The starting design is an 86-residue minibinder set against a restriction endonuclease from Bacillota, possibly just one domain of the enzyme.

Target sequence: MSGDYGIDVIARRKGLTIGIQAKRYSDKVPNKAVQEVIAGIAYYKLDQGLVITNNYFTKQAQNQAKGTNVLLWDRDMLQQKLHEMYGNIENY

Starting design: DFALLFFLDGGNIEFPGMPDGASKYVLSKNGMSEKDFKKMQKRMRKLVKKKDKKSKKELKKLFDKAIDLMDDYIDLHKKVQKKLKQ

Structure prediction before any mutation:
């Protein structure tokens, strides 16, 4: 149903509910994706939102997310998290 | 049995309702065994300690592959969540 209010997955993060939108865009992710997640976390009464992409966000999307409970994880952030996992925690 | 999820945010994200063997299923869809993935993880751990350009380039390719696997795992969870709502 396209009416999932921009939330692909509901998960837990640090004990809180988080609504995740995962986008595989050929181009940068626009502010509309952030707007959808903002609406979705309000609708589902979730604690946080997260937009994940293997690409990058537009400046407008980054600005839209400021001051909200929506996190943006682009390709660089995902690579940083992987580097921390494999570089700082041996045998995991 | 192995933790694709544990590289996201230091293991702080949990996907409730995922069945046992979900990670194995995602790997098999990508032509990988669990043994192949463990080999890839071992290689990544070795490469993160190296500073030369060739090692950094290989590490970047392996990280991109890990991100693709993660995206497929999230897509599976989306499917599982949708089925639970039906």
């Amino acid at each position: 149903m396209s009416g999932d209010y921009g939330i692909d997955v509901i998960a837990r993060r640090k004990g809180l509910t988080i609504g995740i939108q995962a986008k595989r865009y050929s181009d940068k992710v626009p502010n509309k994706a952030v707007q959808e997640v903002i609406a979705g976390i309000a609708y589902y009464k979730l604690d946080q939102g997260l937009v994940i992409t293997n690409n990058y966000f537009t400046k407008q999307a980054q600005n839209q997310a400021k001051g909200t409970n929506v996190l943006l994880w682009d390709r660089d952030m995902l690579q940083q998290k992987l580097h921390e996992m494999y570089g700082n925690i041996e045998n995991y | 049995d192995f933790a694709l999820l544990f590289f996201l945010d230091g293991g702080n994200i949990e996907f409730p309702g995922m069945p046992d063997g979900a990670s194995k299923y995602v790997l098999s869809k990508n032509g990988m065994s669990e043994k192949d993935f463990k080999k890839m993880q071992k290689r990544m751990r070795k490469l993160v300690k190296k500073k030369d350009k060739k090692s950094k380039k290989e590490l970047k390719k392996l990280f991109d592959k890990a991100i693709d696997l993660m995206d497929d795992y999230i897509d599976l969870h989306k499917k599982v969540q949708k089925k639970l709502k039906q």

A loop near the binder's beginning lies along a strand of the target, pairing backbone to backbone around the target's Arg12. The binder's third and fourth helices rest against the helical stretch from the target's Arg75 to Gly87, and aspartates on the fourth helix form salt bridges with the target's Arg24 and Arg75. All structures and binding effects described here are predicted by computation, and none has been measured. Each round makes one mutation in the template, meaning the best design so far.

What happens when Gly11, a binder loop residue with no steady hold on the target, becomes Phe? Predicted binding is greatly improved, and this design becomes the template. The new ring lies against the target's Trp73, Leu78, Lys81 and Leu82. Glycine has no side chain to offer this largely hydrophobic patch, so burying it probably outweighs the loss of a nearby salt bridge and backbone hydrogen bond.

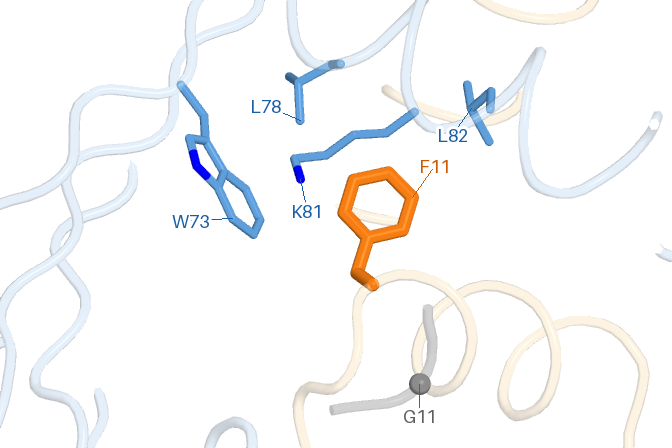
Gly11 to Phe beside the target's Trp73, Leu78, Lys81 and Leu82, with the old binder laid onto the new pose; close-ups show the old residue in gray, the new in orange and the target's residues in blue. Here and below, any dashes link polar atoms that lie close in one sampled model; a bond that most other predictions lack is treated as absent in the text.

Phe63, in the binder's fourth helix, covers the target's Gln79, Leu82 and His83. How does Val fare there? It ranks far lower and is set aside. Val63 reaches only Gln79, and the binder's neighboring Asp64 and Ile67 also lose contacts. A short, branched side chain seems unable to span the gap to the target's helix.

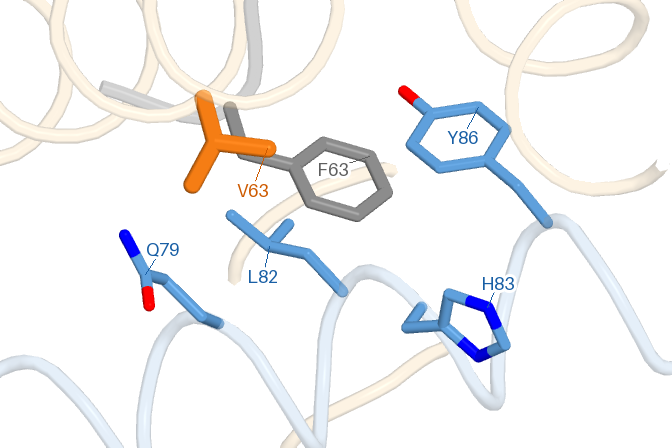
Phe63 to Val, with the target's Gln79, Leu82, His83 and Tyr86.

From the binder's third helix, Arg45 stretches across the target's Tyr86, Ile89 and Glu90. What does Arg45 to Gln do? It is predicted to weaken binding sharply, so Arg stays. The binder takes a different pose, in which Gln45 makes no lasting contact. Arginine's length and flat tip may be what let it lie along this part of the target.

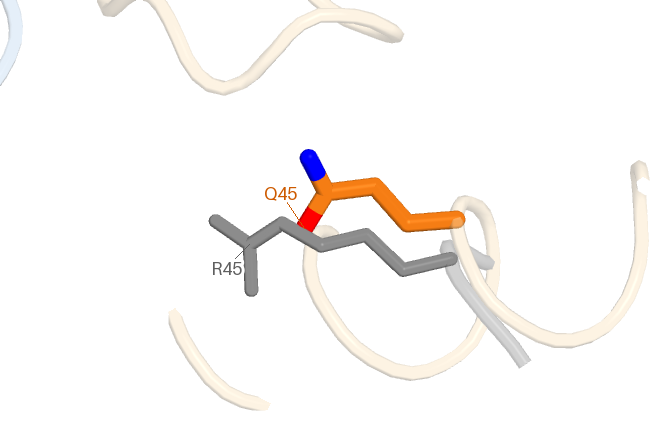
Arg45 to Gln, with the old binder laid onto the new pose and no target residue near enough to draw.

One turn earlier, the binder's Gln41 leans on the target's Tyr86 and hydrogen-bonds to it. What follows from Gln41 to Gly? The design ranks far lower and is dropped, with no reliable placement on the target. Glycine cannot supply either interaction, and its flexibility may also loosen the helix.

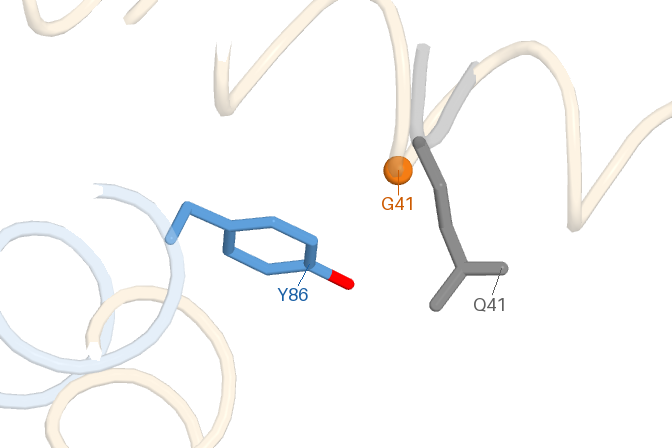
Gln41 to Gly near the target's Tyr86, with the variant laid onto the earlier pose.

On the same binder helix, Val48 sits against the target's His83 and Tyr86. How does Val48 to Leu turn out? Predicted binding is greatly reduced, and Val is kept. The complex cannot be modelled with confidence, so there are no new contacts to read. Possibly the helices approach too closely here to admit a longer side chain.

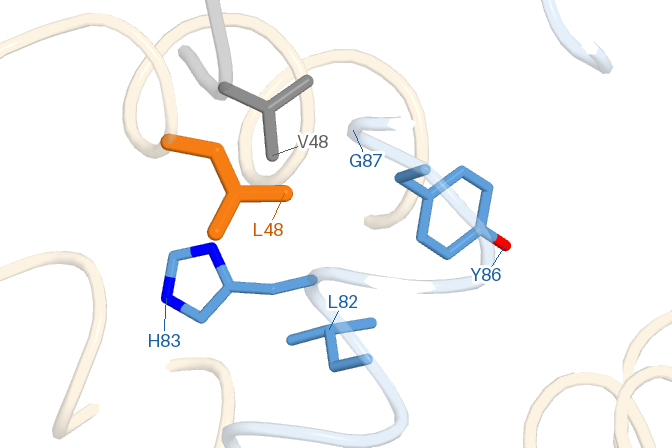
Val48 to Leu, with the target's Leu82, His83, Tyr86 and Gly87.

Met44, also in the binder's third helix, touches the target's Tyr86 too. What is the effect of Met44 to Ile? This mutation ranks far below the template and is discarded. Its position on the target is uncertain. Both residues are hydrophobic, but methionine can bend around an aromatic ring, whereas isoleucine branches near the backbone and may fit poorly.

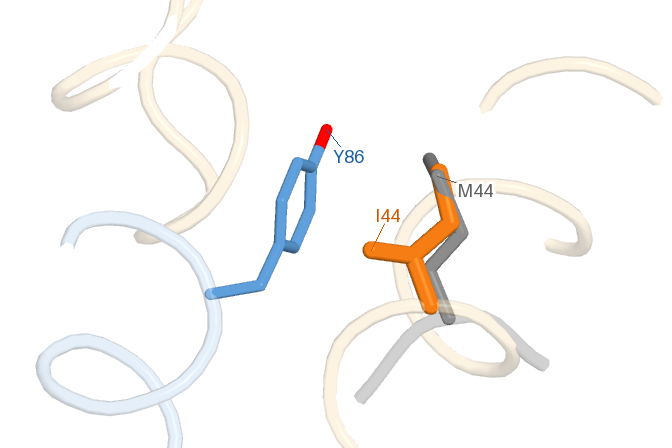
Met44 to Ile near the target's Tyr86, with the variant laid onto the earlier pose.

Farther along the interface, His77 in the binder's fourth helix meets Val9 on the target's strand. What if it becomes Tyr? The design ranks higher and takes over as the template. Tyr77 still touches Val9, while the binder's Asp9 regains a salt bridge to the target's Arg13, and its Phe11 and Ile13 reach the target's Leu50 and Ala11, respectively. The larger ring may cover the valine better and help seat the loop, although the binder's Ile74 loses touch with that valine.

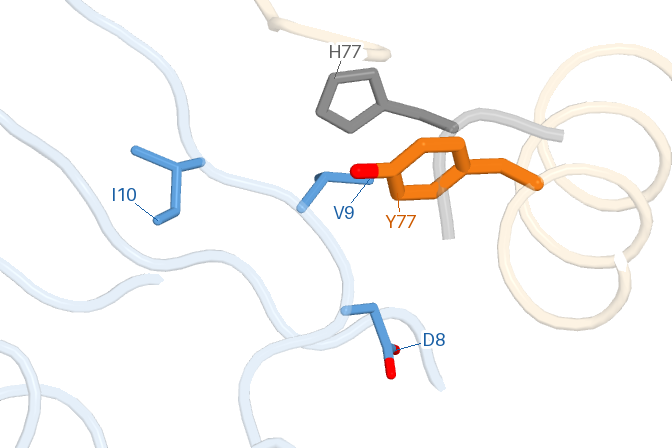
His77 to Tyr, with the target's Asp8, Val9 and Ile10.

In the template, the binder's loop residue Glu14 pairs its backbone with the target's Ile10 and forms a salt bridge with Arg12. Where does Glu14 to Gly rank? Far lower, so it is not carried forward, and no dependable pose emerges. Glycine can still make backbone hydrogen bonds, but its freedom probably makes the loop harder to hold in an extended shape.

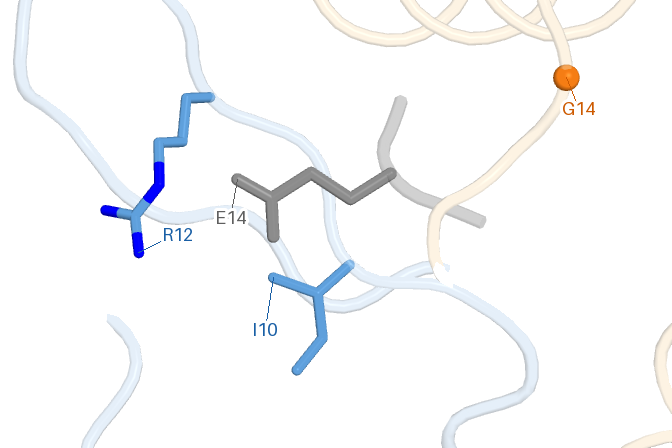
Glu14 to Gly beside the target's Ile10 and Arg12, with the variant laid onto the earlier pose.

Leu59, in the binder's fourth helix, just grazes the target's His83. What comes of Leu59 to Asn? Predicted binding is much reduced, the docking becomes uncertain, and Leu remains. So faint a contact does not explain the result. Leucine may support the binder's own fold, a job for which polar asparagine, a poor helix former, is ill suited.

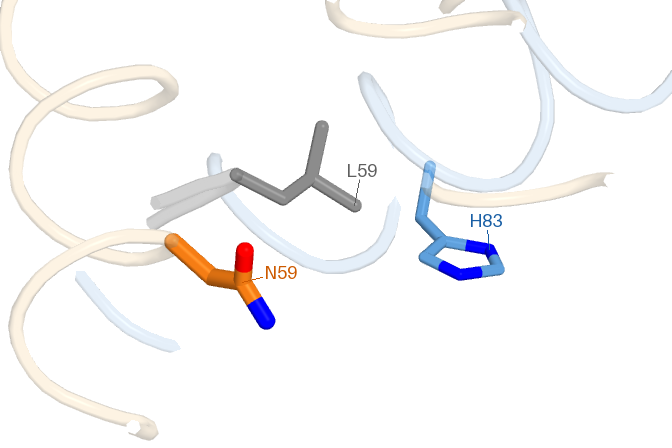
Leu59 to Asn near the target's His83, with the variant laid onto the earlier pose.

The binder's loop residue Asp9 forms salt bridges with the target's Arg13 and Lys81, makes a backbone hydrogen bond to Arg13 and touches Trp73, while lying near the like-charged Glu84. How does Asp9 to Arg compare? It ranks lower and is left behind. Arg9 only brushes the target's Arg13, Glu84, Met85, Asn88 and Ile89, and the binder's Glu14 loses its backbone pairing and salt bridge. The two positive neighbors apparently count for more than the negative one.

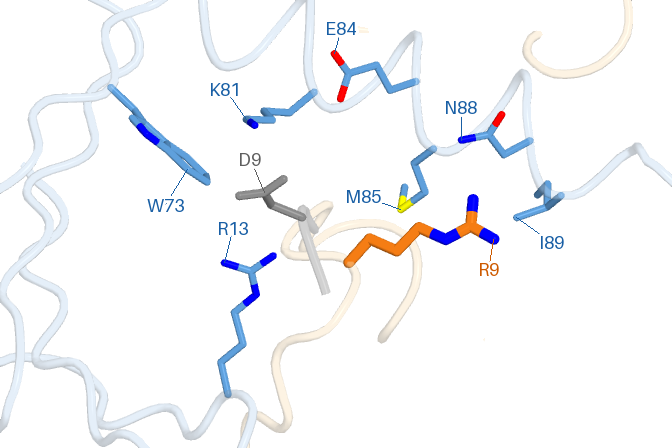
Asp9 to Arg, with the target's Arg13, Trp73, Lys81, Glu84, Met85, Asn88 and Ile89.

Ile67, in the binder's fourth helix, nestles among the target's Asn54, Leu78 and Leu82. What does Val, one carbon smaller, do here? It is predicted to weaken binding greatly, and the template stands. Val67 retains only Leu78, the pose shifts, and the binder's Asp9 loses hold of the target's Arg13 and Trp73. The missing carbon seems to complete a snug fit that positions the whole binder.

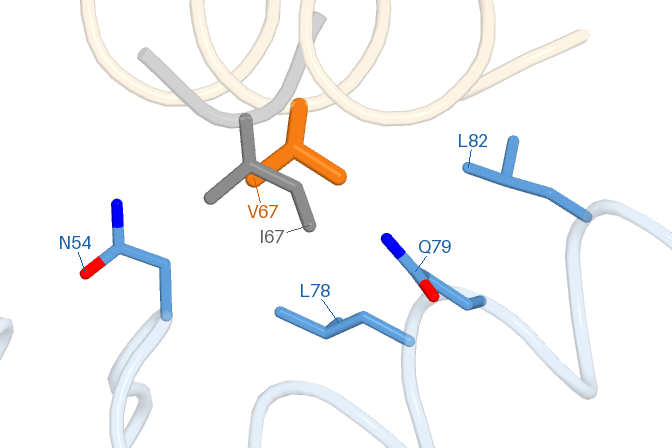
Ile67 to Val, with the target's Asn54, Leu78, Gln79 and Leu82.

In the binder's first helix, Leu4 contacts the target's Ile89. What happens with Leu4 to Ile? Predicted binding is essentially unchanged, so Leu is retained. Ile4 keeps that contact and adds the target's Met85, suggesting that either hydrophobic shape serves at this edge of the interface.

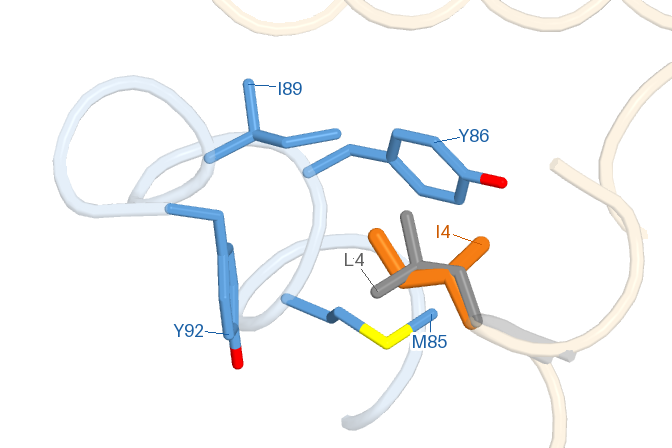
Leu4 to Ile, with the target's Met85, Tyr86, Ile89 and Tyr92.

As the template is now modelled, the binder's Phe11 sits among the target's Ala11, Arg13, Ile18, Leu50 and Trp73. How does Phe11 to Arg fare? It ranks far lower and goes no further. Arg11 touches only the target's Arg13, placing two positive charges together. With the earlier glycine, this suggests that the site rewards hydrophobic bulk, which a large charged side chain cannot replace.

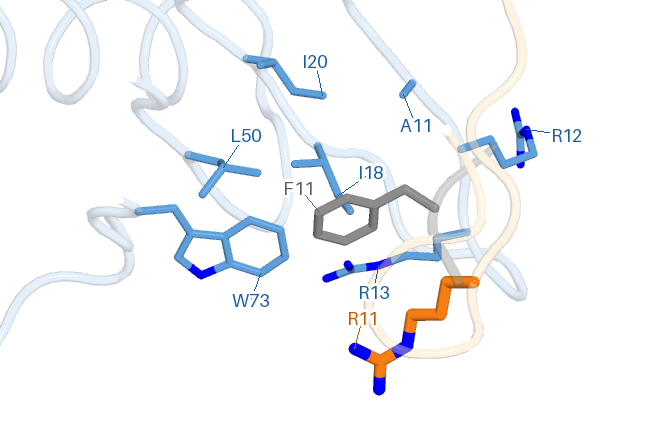
Phe11 to Arg, with the target's Ala11, Arg12, Arg13, Ile18, Ile20, Leu50 and Trp73.

The binder's Asp9 still links the target's Arg13 and Lys81 and rests on Trp73. What if it becomes Ile? Predicted binding is greatly reduced, so Asp stays. Ile9 finds no stable partner, and the binder's Glu14 again loses its backbone pairing. Since both a positive and a hydrophobic replacement rank lower, a small acidic side chain probably helps anchor the loop.

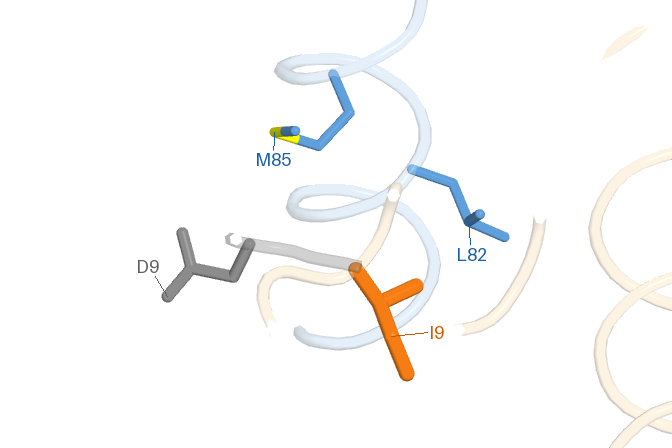
Asp9 to Ile beside the target's Leu82 and Met85, with the old binder laid onto the new pose.

Asp71, in the binder's fourth helix, lies against the target's Arg24 and forms a salt bridge with it. What is the result of Asp71 to Phe? The mutation is predicted to strengthen binding and joins the template. The ring keeps contact with Arg24 and extends to the target's Ala22, Ile52, Thr53, Asn54 and Leu78. Filling this partly hydrophobic hollow seems worth more than the salt bridge, perhaps because the binder's Asp72 and Asp75 can still pair with the arginine.

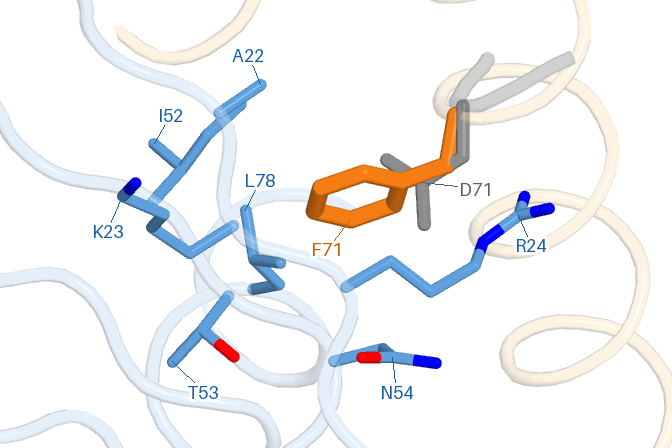
Asp71 to Phe, with the target's Ala22, Lys23, Arg24, Ile52, Thr53, Asn54 and Leu78.

The binder's Glu14 now rests on the target's Arg12, alongside its salt bridge there and its backbone bond to Ile10. How does Glu14 to Leu rank? About level with the template, which stays as it is. Leu14 preserves the backbone bond and touches both Ile10 and Arg12. Either the added hydrophobic contact offsets the salt bridge, or the charge contributes little.

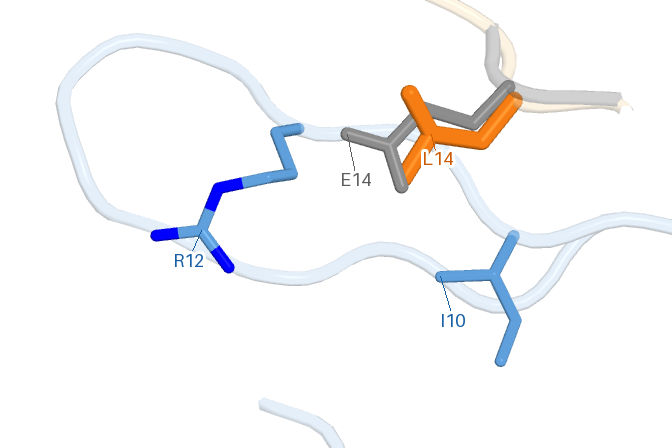
Glu14 to Leu, with the target's Ile10 and Arg12.

What about Glu14 to Gln, which puts a neutral residue of similar shape beside the same Ile10 and Arg12 of the target? Predicted binding is roughly unchanged, and Glu is kept. Gln14 maintains the backbone bond and lies against Arg12 without a salt bridge. Taken with Leu and Gly, this suggests that the position needs a side chain to steady the backbone pairing, but no particular charge.

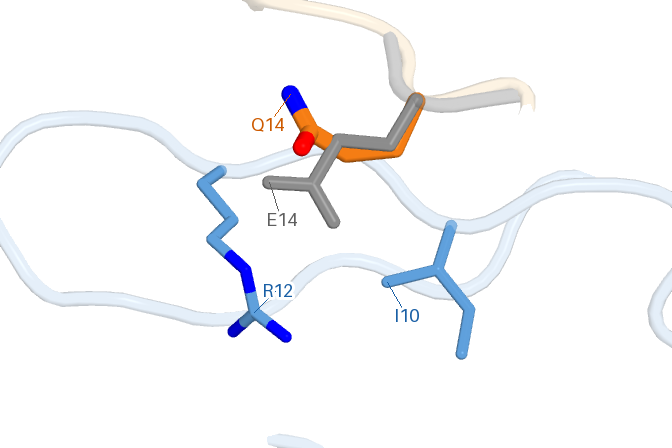
Glu14 to Gln, with the target's Ile10 and Arg12.

The binder's Phe63 currently spans the target's Gln79, Leu82, His83 and Tyr86. What does Phe63 to Lys bring? The two designs rank about equally, so Phe remains. Lys63 runs along Gln79, Leu82 and His83 and hydrogen-bonds to the glutamine and histidine. Set beside valine, lysine suggests that reach matters more here than an aromatic ring.

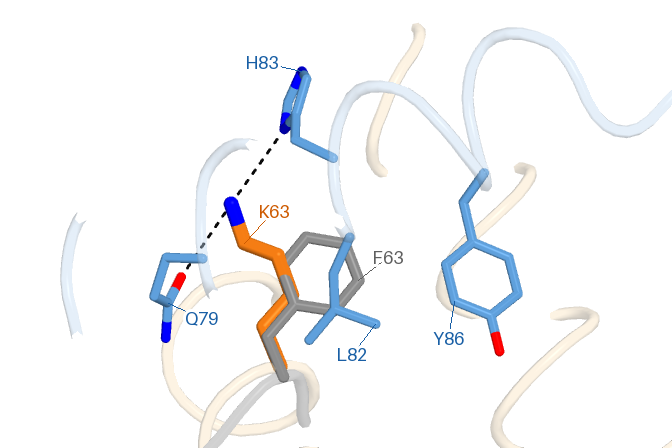
Phe63 to Lys, with the target's Gln79, Leu82, His83 and Tyr86.

The best design overall carries Gly11 to Phe, His77 to Tyr and Asp71 to Phe. It ranks far higher than the start, and its interface is predicted with confidence. In this model, the binder's Tyr77 also hydrogen-bonds to the target's Ser2.

Final design: DFALLFFLDGFNIEFPGMPDGASKYVLSKNGMSEKDFKKMQKRMRKLVKKKDKKSKKELKKLFDKAIDLMFDYIDLYKKVQKKLKQ

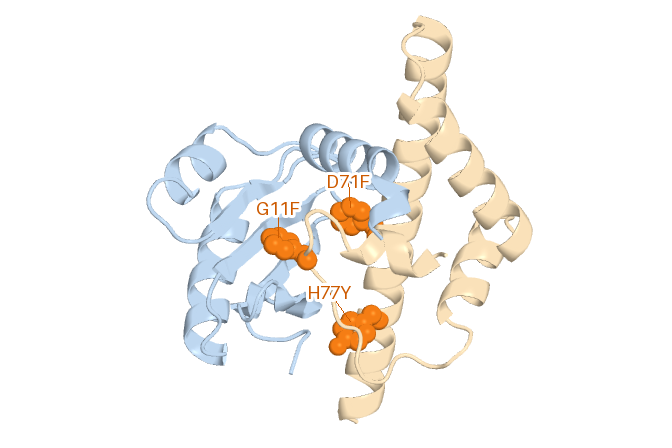
The whole final complex, with the target in pale blue, the binder in pale orange and the side chains that differ from the start as orange spheres.

For this target, the predictions favor aromatic side chains at three binder positions: Phe11 by the target's Ile18, Leu50 and Trp73, Phe71 in the hollow by Ala22, Ile52 and Leu78, and Tyr77 over Val9. Along the target's helix, they favor the binder's Ile67 against Leu78 and Leu82, a long residue such as Phe or Lys at position 63, and Gln41, Met44, Arg45 and compact Val48 around His83 and Tyr86. The binder's loop does best with acidic Asp9 near the target's Arg13 and Lys81, and with its backbone paired to the target's strand, for which Glu, Gln or Leu serves at position 14. Position 4 accepts Leu or Ile.

In the binder, the predictions argue against shortening positions 45, 63 or 67, lengthening 48, or putting a branched Ile at 44. They also disfavor glycine at 11, 14 or 41, positive charge at 9 or 11, and a hydrophobic residue at 9. Leu59 is best left in place too, even though it hardly meets the target.